The target was a winged helix-turn-helix transcriptional regulator from a species of Allokutzneria.

Target sequence: MTVQLGATARDSGSCGGDLGPSGCQAHRVLDLIDGKWSVDVLLALKHGPVRHGQLRRAIGGVSQKMLTQTLRDLERARLVSREVRESTVTTVEYSLAPAGHSLLALLRQMHDWAVENISRPAYTT

Starting minibinder sequence: MKTREELRRQFRAFAEELLAEFLKEYFSKSDPGSPSSYFSSYIYRIFKTYASRIFDEVVRERA

The two are predicted to dock like this:
Amino acid sequence: MTVQLGATARDSGSCGGDLGPSGCQAHRVLDLIDGKWSVDVLLALKHGPVRHGQLRRAIGGVSQKMLTQTLRDLERARLVSREVRESTVTTVEYSLAPAGHSLLALLRQMHDWAVENISRPAYTT
Amino acid sequence: MKTREELRRQFRAFAEELLAEFLKEYFSKSDPGSPSSYFSSYIYRIFKTYASRIFDEVVRERA
Repeated sequence: MTVQLGATARDSGSCGGDLGPSGCQAHRVLDLIDGKWSVDVLLALKHGPVRHGQLRRAIGGVSQKMLTQTLRDLERARLVSREVRESTVTTVEYSLAPAGHSLLALLRQMHDWAVENISRPAYTT
Repeated sequence: MKTREELRRQFRAFAEELLAEFLKEYFSKSDPGSPSSYFSSYIYRIFKTYASRIFDEVVRERA
């Protein structure tokens, strides 16, 4: 008994029955906390640390509440780092953690593949 | 010429290979308090959301 697996066991037993690929209540909760704004936040942070208000303006269309929740989820997943900076006023900035940079590199590879294989005009010459 | 559906399947297959490699490295750097399979599912959803968005945007631009 040297390792606690409570979170894993609880996650695996969340539906209390057949856990099909499509479906249990735990997966529905995860969908509600989903990554709707997560990619936009990651992309907005690729150029370095940004404050909450700057992020909200850069993304557009996201509420303060949703952005705060998204940043919290990304921080818990080790994709984003939160940093408190002391100056004339205390400010909080967000930046990509190393895993966040790696995920963006993956997303860029997907984009490049799509451009080369789906959108490249076959008749450009 | 491939159909739109065939292109979607090929894009998904490529994207899933990239994700598998990312997750392998992501969990290989585990420390005490590292993410559980729960966060693996969270990252997978981020990935699937973005993959769908890229495909739709790129297909629309070609139409």

All structures and binding outcomes here were computed, and none was checked by experiment.

Round 1 made Thr49Arg and Tyr50Glu in the binder's second helix. Thr49 had no consistent partner, while Tyr50 lay against target Val39 and Leu107. There was reason to expect stronger binding from the pair, and the variant became the parent sequence. Arg49 formed a salt bridge with target Asp34 and a hydrogen bond to the backbone of Gly35. Glu50 kept the tyrosine's packing partners, although binder Arg53 lost its salt bridge to target Asp40. The new polar contacts may have outweighed that loss, but neither substitution was tested alone.

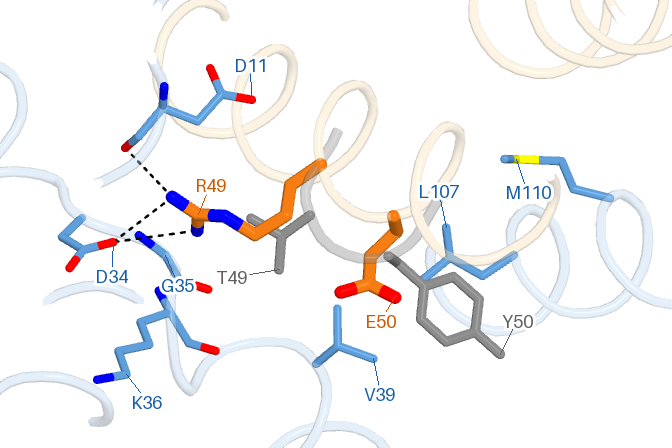
Tyr50Glu and Thr49Arg, with old side chains in gray, new ones in orange and target residues, including Asp34, Gly35, Val39 and Leu107, in blue. Throughout, dashed lines are the polar contacts of just the one model drawn; the text follows the consensus of the predictions, so the two can differ.

Round 2 tried Arg45Lys in the second helix, where the arginine rested on target Leu30. Following this substitution, the complex was predicted to be about equally stable, so the parent sequence stayed. Lys45 lay against target Asp34 instead, and keeping a long, positive side chain near that acid probably made the exchange easy.

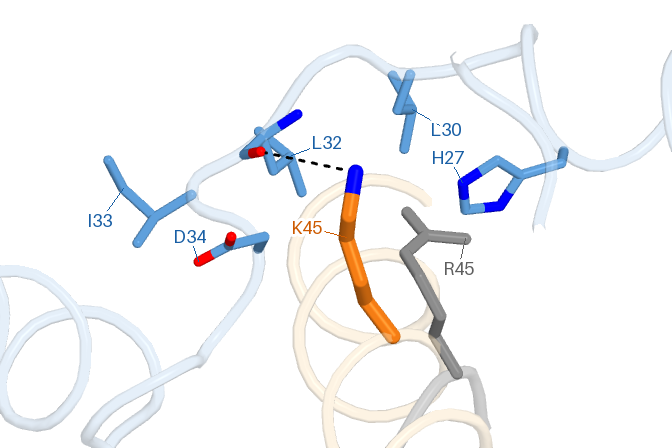
Arg45Lys beside target Leu30, Ile33 and Asp34.

Round 3 combined Phe11Leu, Lys48Gln and Val58Thr. Phe11, in the first helix, touched target Met110, Trp113 and Ala114. In the second helix, Lys48 had no lasting contact and Val58 met target Ala114, Val115 and Ile118. Built from the parent sequence, this variant was predicted to be a far weaker binder and was dropped. It could not be placed reliably on the target. Shrinking Phe11 and adding a hydroxyl at position 58 could both have harmed packing on the same hydrophobic patch.

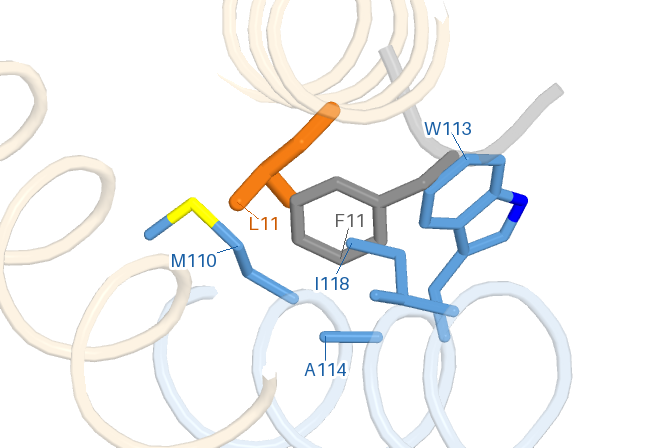
Phe11Leu with target Met110, Trp113, Ala114 and Ile118.

Round 4 made Phe22Ile in the first helix, where the ring covered target Ala99, Ser102, Leu103 and Leu106. With isoleucine in place, binding was expected to decrease, and the parent sequence was retained. Ile22 reached only Ser102 and Leu106 of that group. The binder shifted, and its Tyr26 traded a hydrogen bond to the backbone of target Ala77 for one to Ser102. The smaller, branched side chain apparently could not span the surface that the flat ring had covered.

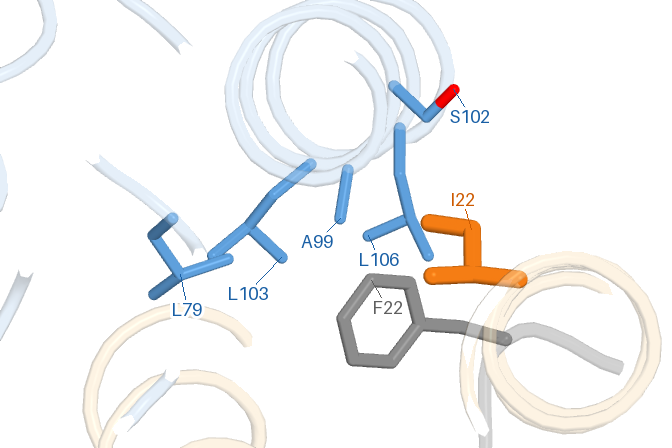
Phe22Ile among target Ala99, Ser102, Leu103 and Leu106.

Round 5 paired Phe14Leu with Phe22Asn, replacing first-helix rings that lay on target Trp113 and on the patch around Leu103, respectively. Through these substitutions the predicted affinity fell, and neither was kept. In a shifted pose, Leu14 touched target Met110 and Trp113, while Asn22 held only Leu106. A small polar amide seemed a poor match for those target leucines, in line with the previous round, though Phe14Leu may have contributed.

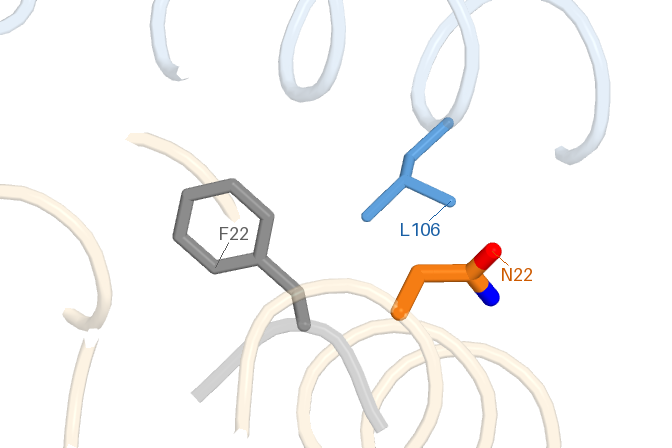
Phe22Asn near target Leu106, with the old binder laid onto the new pose.

Round 6 introduced Phe14Trp and Glu50Asp. Phe14 leaned on target Trp113, and Glu50 on target Val39 and Leu107. The calculations gave reason to expect much weaker binding, so the parent sequence stood. No dependable model of the complex emerged. The bulkier indole may have crowded its neighbors, or the shorter aspartate may have put its charge in an unfavorable place.

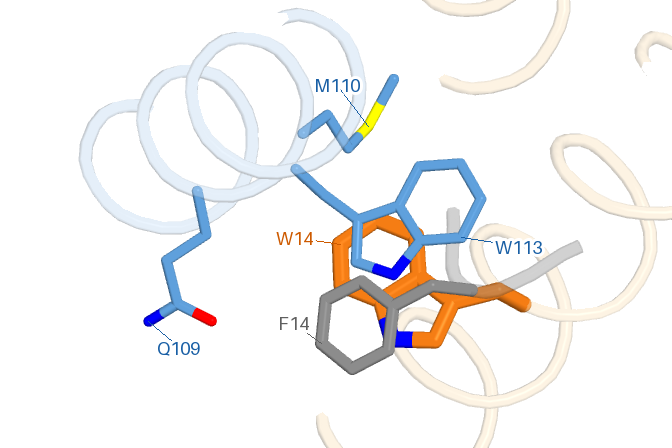
Phe14Trp with target Gln109, Met110 and Trp113.

Round 7 tested Tyr42Leu in the second helix. The tyrosine hydrogen-bonded to target Ser38 and sat against Asp73, Leu74 and Ala77. After the substitution, the modelled complex was more stable, and Leu42 entered the parent sequence. Leucine retained only target Asp73, while binder Ile46 gained target Leu103 and binder Arg45 left target Leu30. The contacts at position 42 did not explain the improvement, but a smaller side chain may have let the neighboring helix turn settle better.

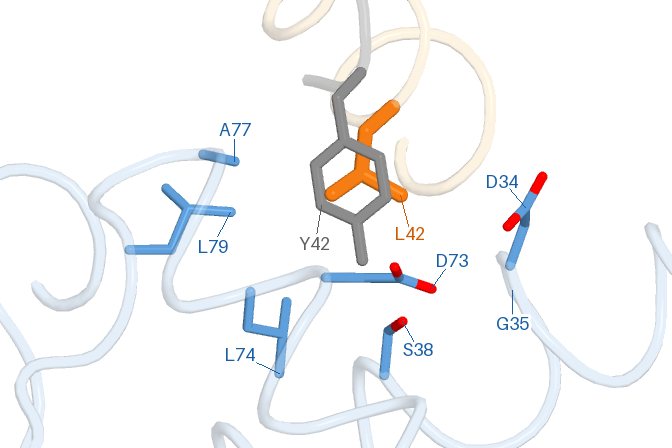
Tyr42Leu near target Ser38, Asp73, Leu74 and Ala77.

Round 8 brought together Lys24Arg, Phe39His and Ile46Glu. Lys24, in the first helix, had no regular partner. In the second, Phe39 touched target Arg76 and Ala77, and Ile46 touched target Ser38 and Leu103. The resulting variant was computed to be the weaker binder by a wide margin and was discarded. The binder moved, neither Arg24 nor His39 held a contact, and Glu46 ended up on target Leu30, close to the negative Asp34. Charge repulsion and lost hydrophobic packing were both plausible causes.

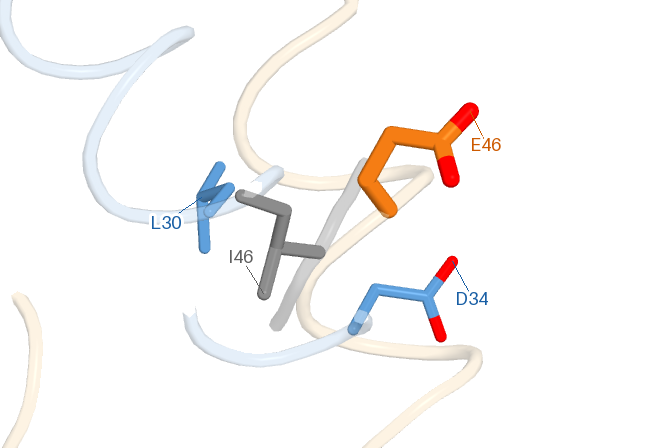
Ile46Glu near target Leu30 and Asp34, with the old binder superimposed on the new pose.

Round 9 made Phe11Trp and Phe22Ser. Phe11 was nestled against target Met110, Trp113, Ala114 and Ile118, and Phe22 against target Ser102, Leu103 and Leu106. With the binder modified this way, its predicted affinity fell sharply, and the parent sequence remained. There was no trustworthy pose to inspect. Serine probably left the target leucines uncovered, and tryptophan may have been too large for its site.

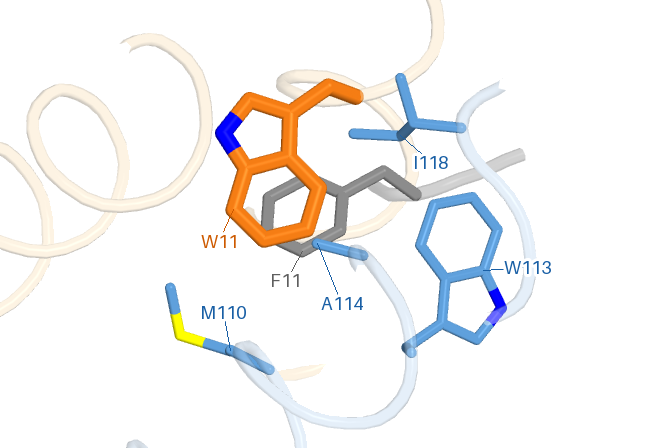
Phe11Trp with target Met110, Trp113, Ala114 and Ile118.

Round 10 placed Ile54Val and Val59Met late in the second helix. Ile54 contacted target Met110 and His111, and Val59 contacted target Pro121. There was reason to expect weaker binding, and the pair was set aside. Val54 kept only target His111, and Met59 merely grazed target Ile118. Binder Glu50 and Ala51 picked up target Met110, but this apparently did not make up for the packing lost at the substituted positions.

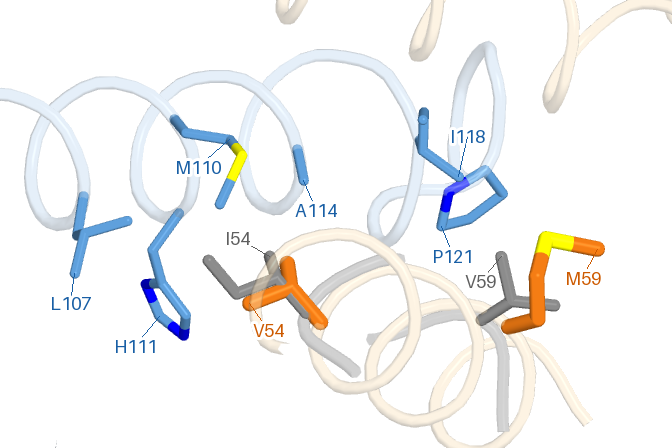
Ile54Val and Val59Met near target Met110, His111, Ile118 and Pro121.

Round 11 combined Ser30Arg, at a loop position with no persistent target contact, and Val58Ala, where valine met target Ala114, Val115 and Ile118. Following these substitutions, the complex was predicted to be more stable, and both were carried forward. Arg30 found no regular partner. Ala58 stayed on target Ala114 and Ile118 and hydrogen-bonded through its backbone to Ser119, while binder Arg62 gained target Ile118. Alanine may have let the helix end approach more closely, though a contribution from Arg30 could not be excluded.

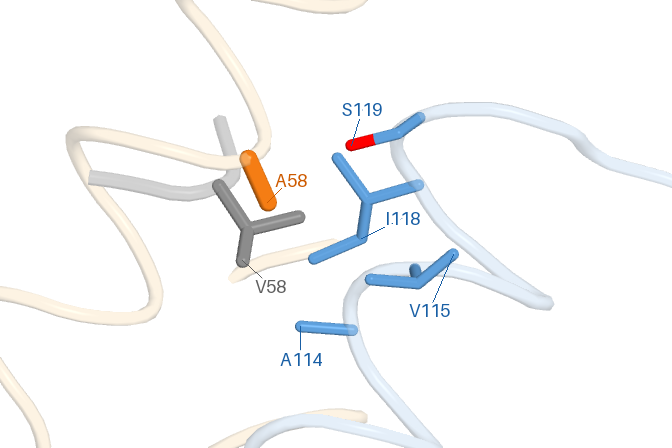
Val58Ala beside target Ala114, Val115, Ile118 and Ser119.

Round 12 returned to Arg45Lys, with the arginine now lying against target Asp34 in a salt bridge. Once lysine was in place, binding was expected to stay level, and the parent sequence was unchanged. Lys45 hydrogen-bonded to the backbone of target Ile33, and binder Tyr38 and Ser41 reached target Leu30, perhaps offsetting the lost bridge.

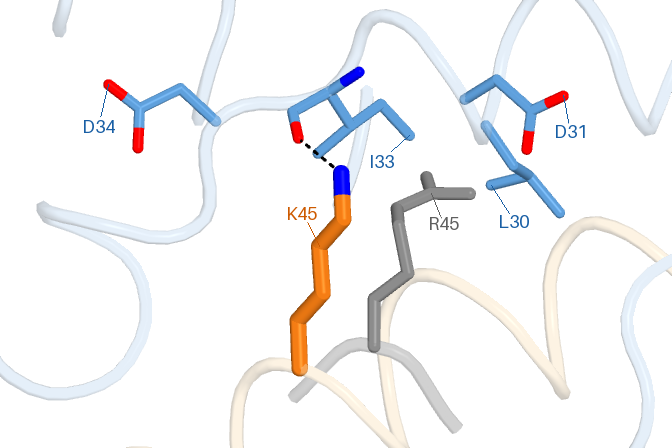
Arg45Lys with target Leu30, Asp31, Ile33 and Asp34.

Round 13 tried Ala51Val in the second helix, where alanine only brushed target Met110. Predicted affinity held steady through this substitution, which was not adopted. Val51 made fuller contact with that methionine, but the binder shifted, its Tyr26 losing target Arg78 and its Arg45 losing the salt bridge to target Asp34. The local gain and distant losses seemed to cancel.

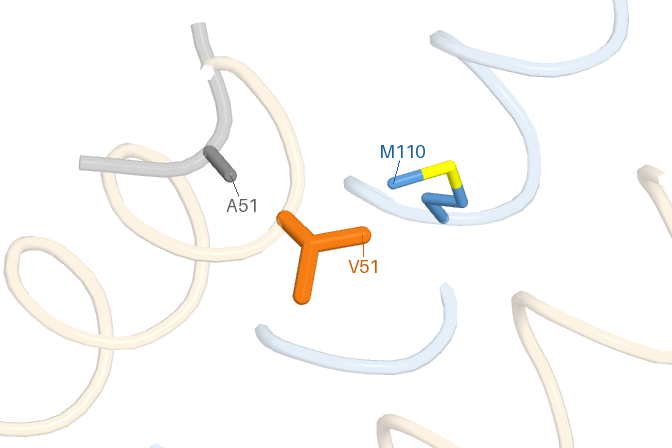
Ala51Val next to target Met110.

Round 14 paired Ser41Arg with Glu50Asp in the second helix. Ser41 had no stable contact, and Glu50 still rested on target Val39 and Leu107. The prediction pointed to far weaker binding, so the parent sequence was kept. Arg41 found no partner, Asp50 touched the same residues as glutamate, and binder Arg45 lost its salt bridge to target Asp34. These modest changes did not explain so large a drop. Suspicion fell on Glu50Asp, shared with round 6, although it was never tested alone.

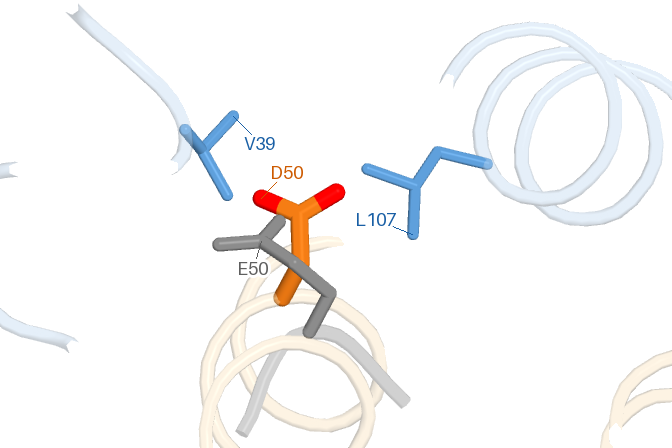
Glu50Asp against target Val39 and Leu107.

Round 15 made Ser37Tyr early in the second helix, where serine did not engage the target. Afterward, the modelled complex was about as stable as before, and the parent sequence stayed. Binder Arg45 gained a hydrogen bond to the backbone of target Ile33, but Tyr37 itself reached nothing, which probably explained why its bulk mattered little.

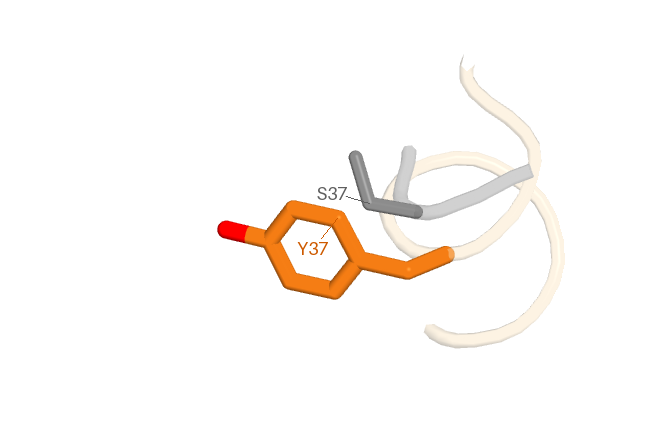
Ser37Tyr, with the old binder laid onto the new pose and no target residue near enough to draw.

Round 16 combined Tyr26Glu, Tyr38Phe and Ser41Ala. Tyr26, in the first helix, touched target Arg78 and Ala99 and shared backbone-involving hydrogen bonds with Ala77 and Arg78. In the second helix, Tyr38 hydrogen-bonded to target Asp73, while Ser41 was unengaged. This variant was predicted to be the stronger binder and became the parent sequence.

The pose shifted, putting Phe38 against target Ile33, Asp73, Arg76 and Ala77, and Ala41 against target Leu30, while Glu26 kept only target Ala99. Binder Leu42 and Ile43 gained target Ile33 and Leu79, respectively, and binder Arg30 hydrogen-bonded to the backbone of target Ala77. Removing the hydroxyls at positions 38 and 41 may have suited this largely nonpolar surface enough to outweigh losses such as binder Arg45's salt bridge, but no single substitution could be credited.

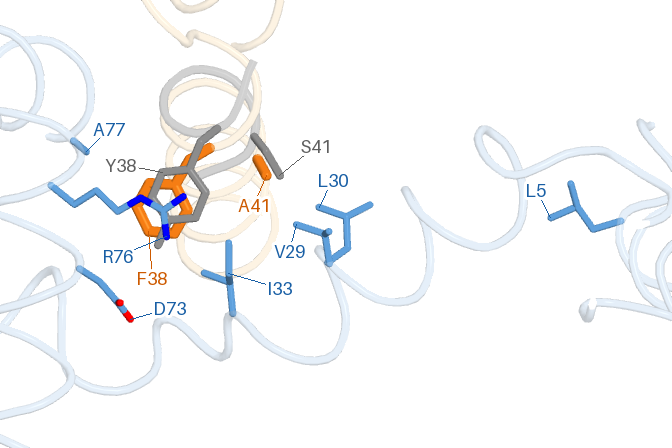
Tyr38Phe and Ser41Ala among target Leu30, Ile33, Asp73, Arg76 and Ala77.

Round 17 tested Leu7Ala early in the first helix, where leucine touched target Ile118. With alanine there, binding was expected to remain level with the parent sequence, which was retained. Ala7 scarcely reached that isoleucine, and binder Ala63 lost a backbone hydrogen bond to target Ser119, suggesting that these peripheral contacts contributed little.

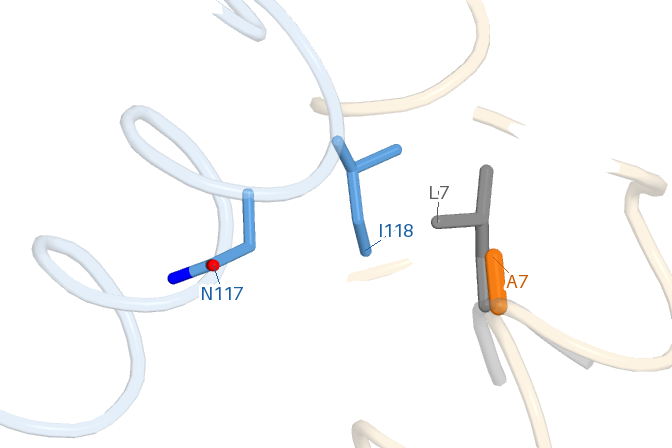
Leu7Ala near target Asn117 and Ile118.

Round 18 made Lys2Pro, Pro32Val and Ile43Val. The first two lay in loops without lasting target contacts, while Ile43 sat on target Leu79 and Leu103. The modified binder's computed affinity was essentially unchanged, and none of the substitutions was kept. The loop positions stayed unengaged and Val43 only skimmed the two leucines, so close packing there appeared dispensable.

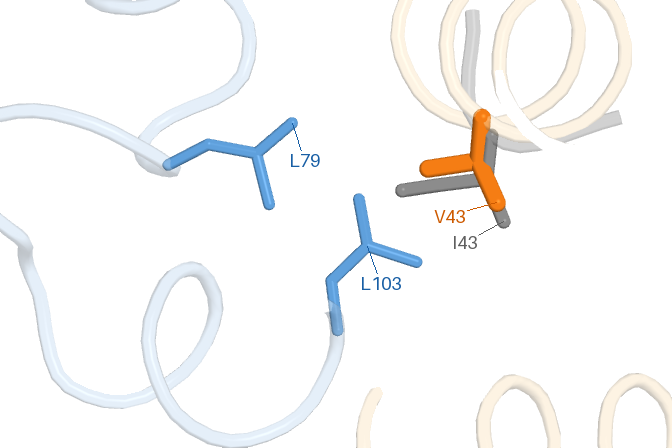
Ile43Val beside target Leu79 and Leu103.

Round 19 paired Gln10His with Arg45Tyr. Gln10, in the first helix, lay on target Trp113. Arg45 touched target Ile33 and Asp34 and hydrogen-bonded to the backbones of Leu30 and Ile33. There was reason to expect neither stronger nor weaker binding, and the parent sequence stood. His10 kept target Trp113, Tyr45 settled on target Leu30 and Gly35, and binder Arg49 gained a hydrogen bond to the backbone of target Lys36. These contacts may have compensated for those of Arg45.

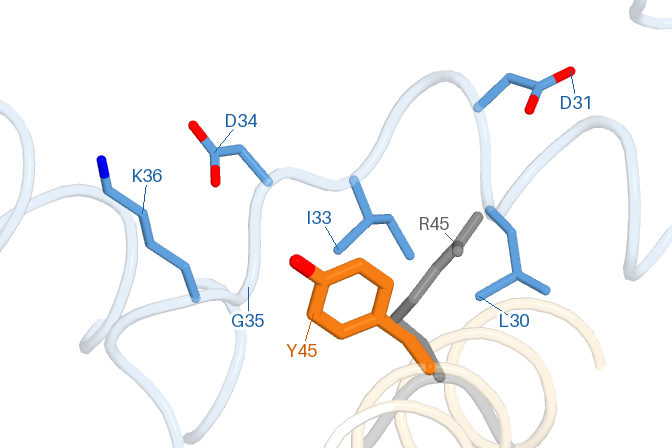
Arg45Tyr with target Leu30, Ile33, Asp34, Gly35 and Lys36.

The best design overall came from round 16 and was predicted to bind far better than the start, with a confidently modelled interface. It carried Tyr26Glu, Ser30Arg, Tyr38Phe, Ser41Ala, Tyr42Leu, Thr49Arg, Tyr50Glu and Val58Ala.

Final sequence: MKTREELRRQFRAFAEELLAEFLKEEFSKRDPGSPSSFFSALIYRIFKREASRIFDEAVRERA

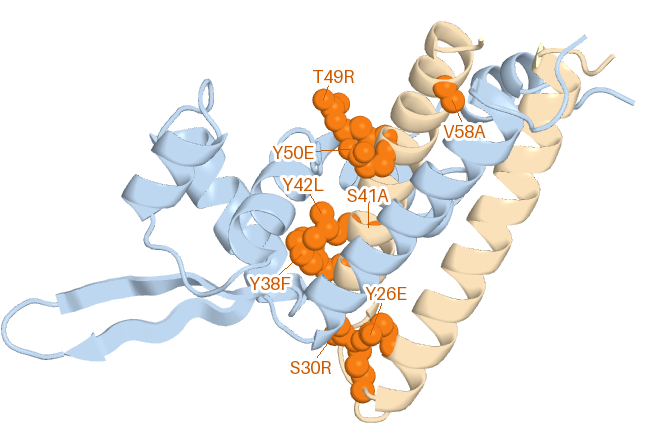
The whole final complex, with the target in pale blue, the binder in pale orange and side chains that differ from the start as orange spheres.

Taken together, the predictions favored a hydrophobic binder face along the target helix running from Ala99 to Ile118. The clearest preference was for phenylalanine at binder position 22, over target Leu103 and Leu106. Combined substitutions also supported keeping binder Phe11 and Phe14 around target Trp113, Ile46 on target Leu103 and Ile54 on target Met110. Near target Leu30, Ile33, Asp73 and Ala77, the favored binder side chains were nonpolar: leucine at 42 and, on evidence from combinations, phenylalanine at 38 and 39 and alanine at 41. Binder Arg49 by the target's Asp34 to Lys36 loop, glutamate at binder position 50 and a small alanine at 58 also accompanied predicted gains, while positions 7, 10, 37, 43, 45 and 51 tolerated the replacements tried.

The predictions disfavored smaller or polar residues at binder position 22. With less certainty about individual causes, they also went against resizing the rings at 11 and 14, placing an acid at 46 near target Asp34, and shortening binder Glu50 or Ile54.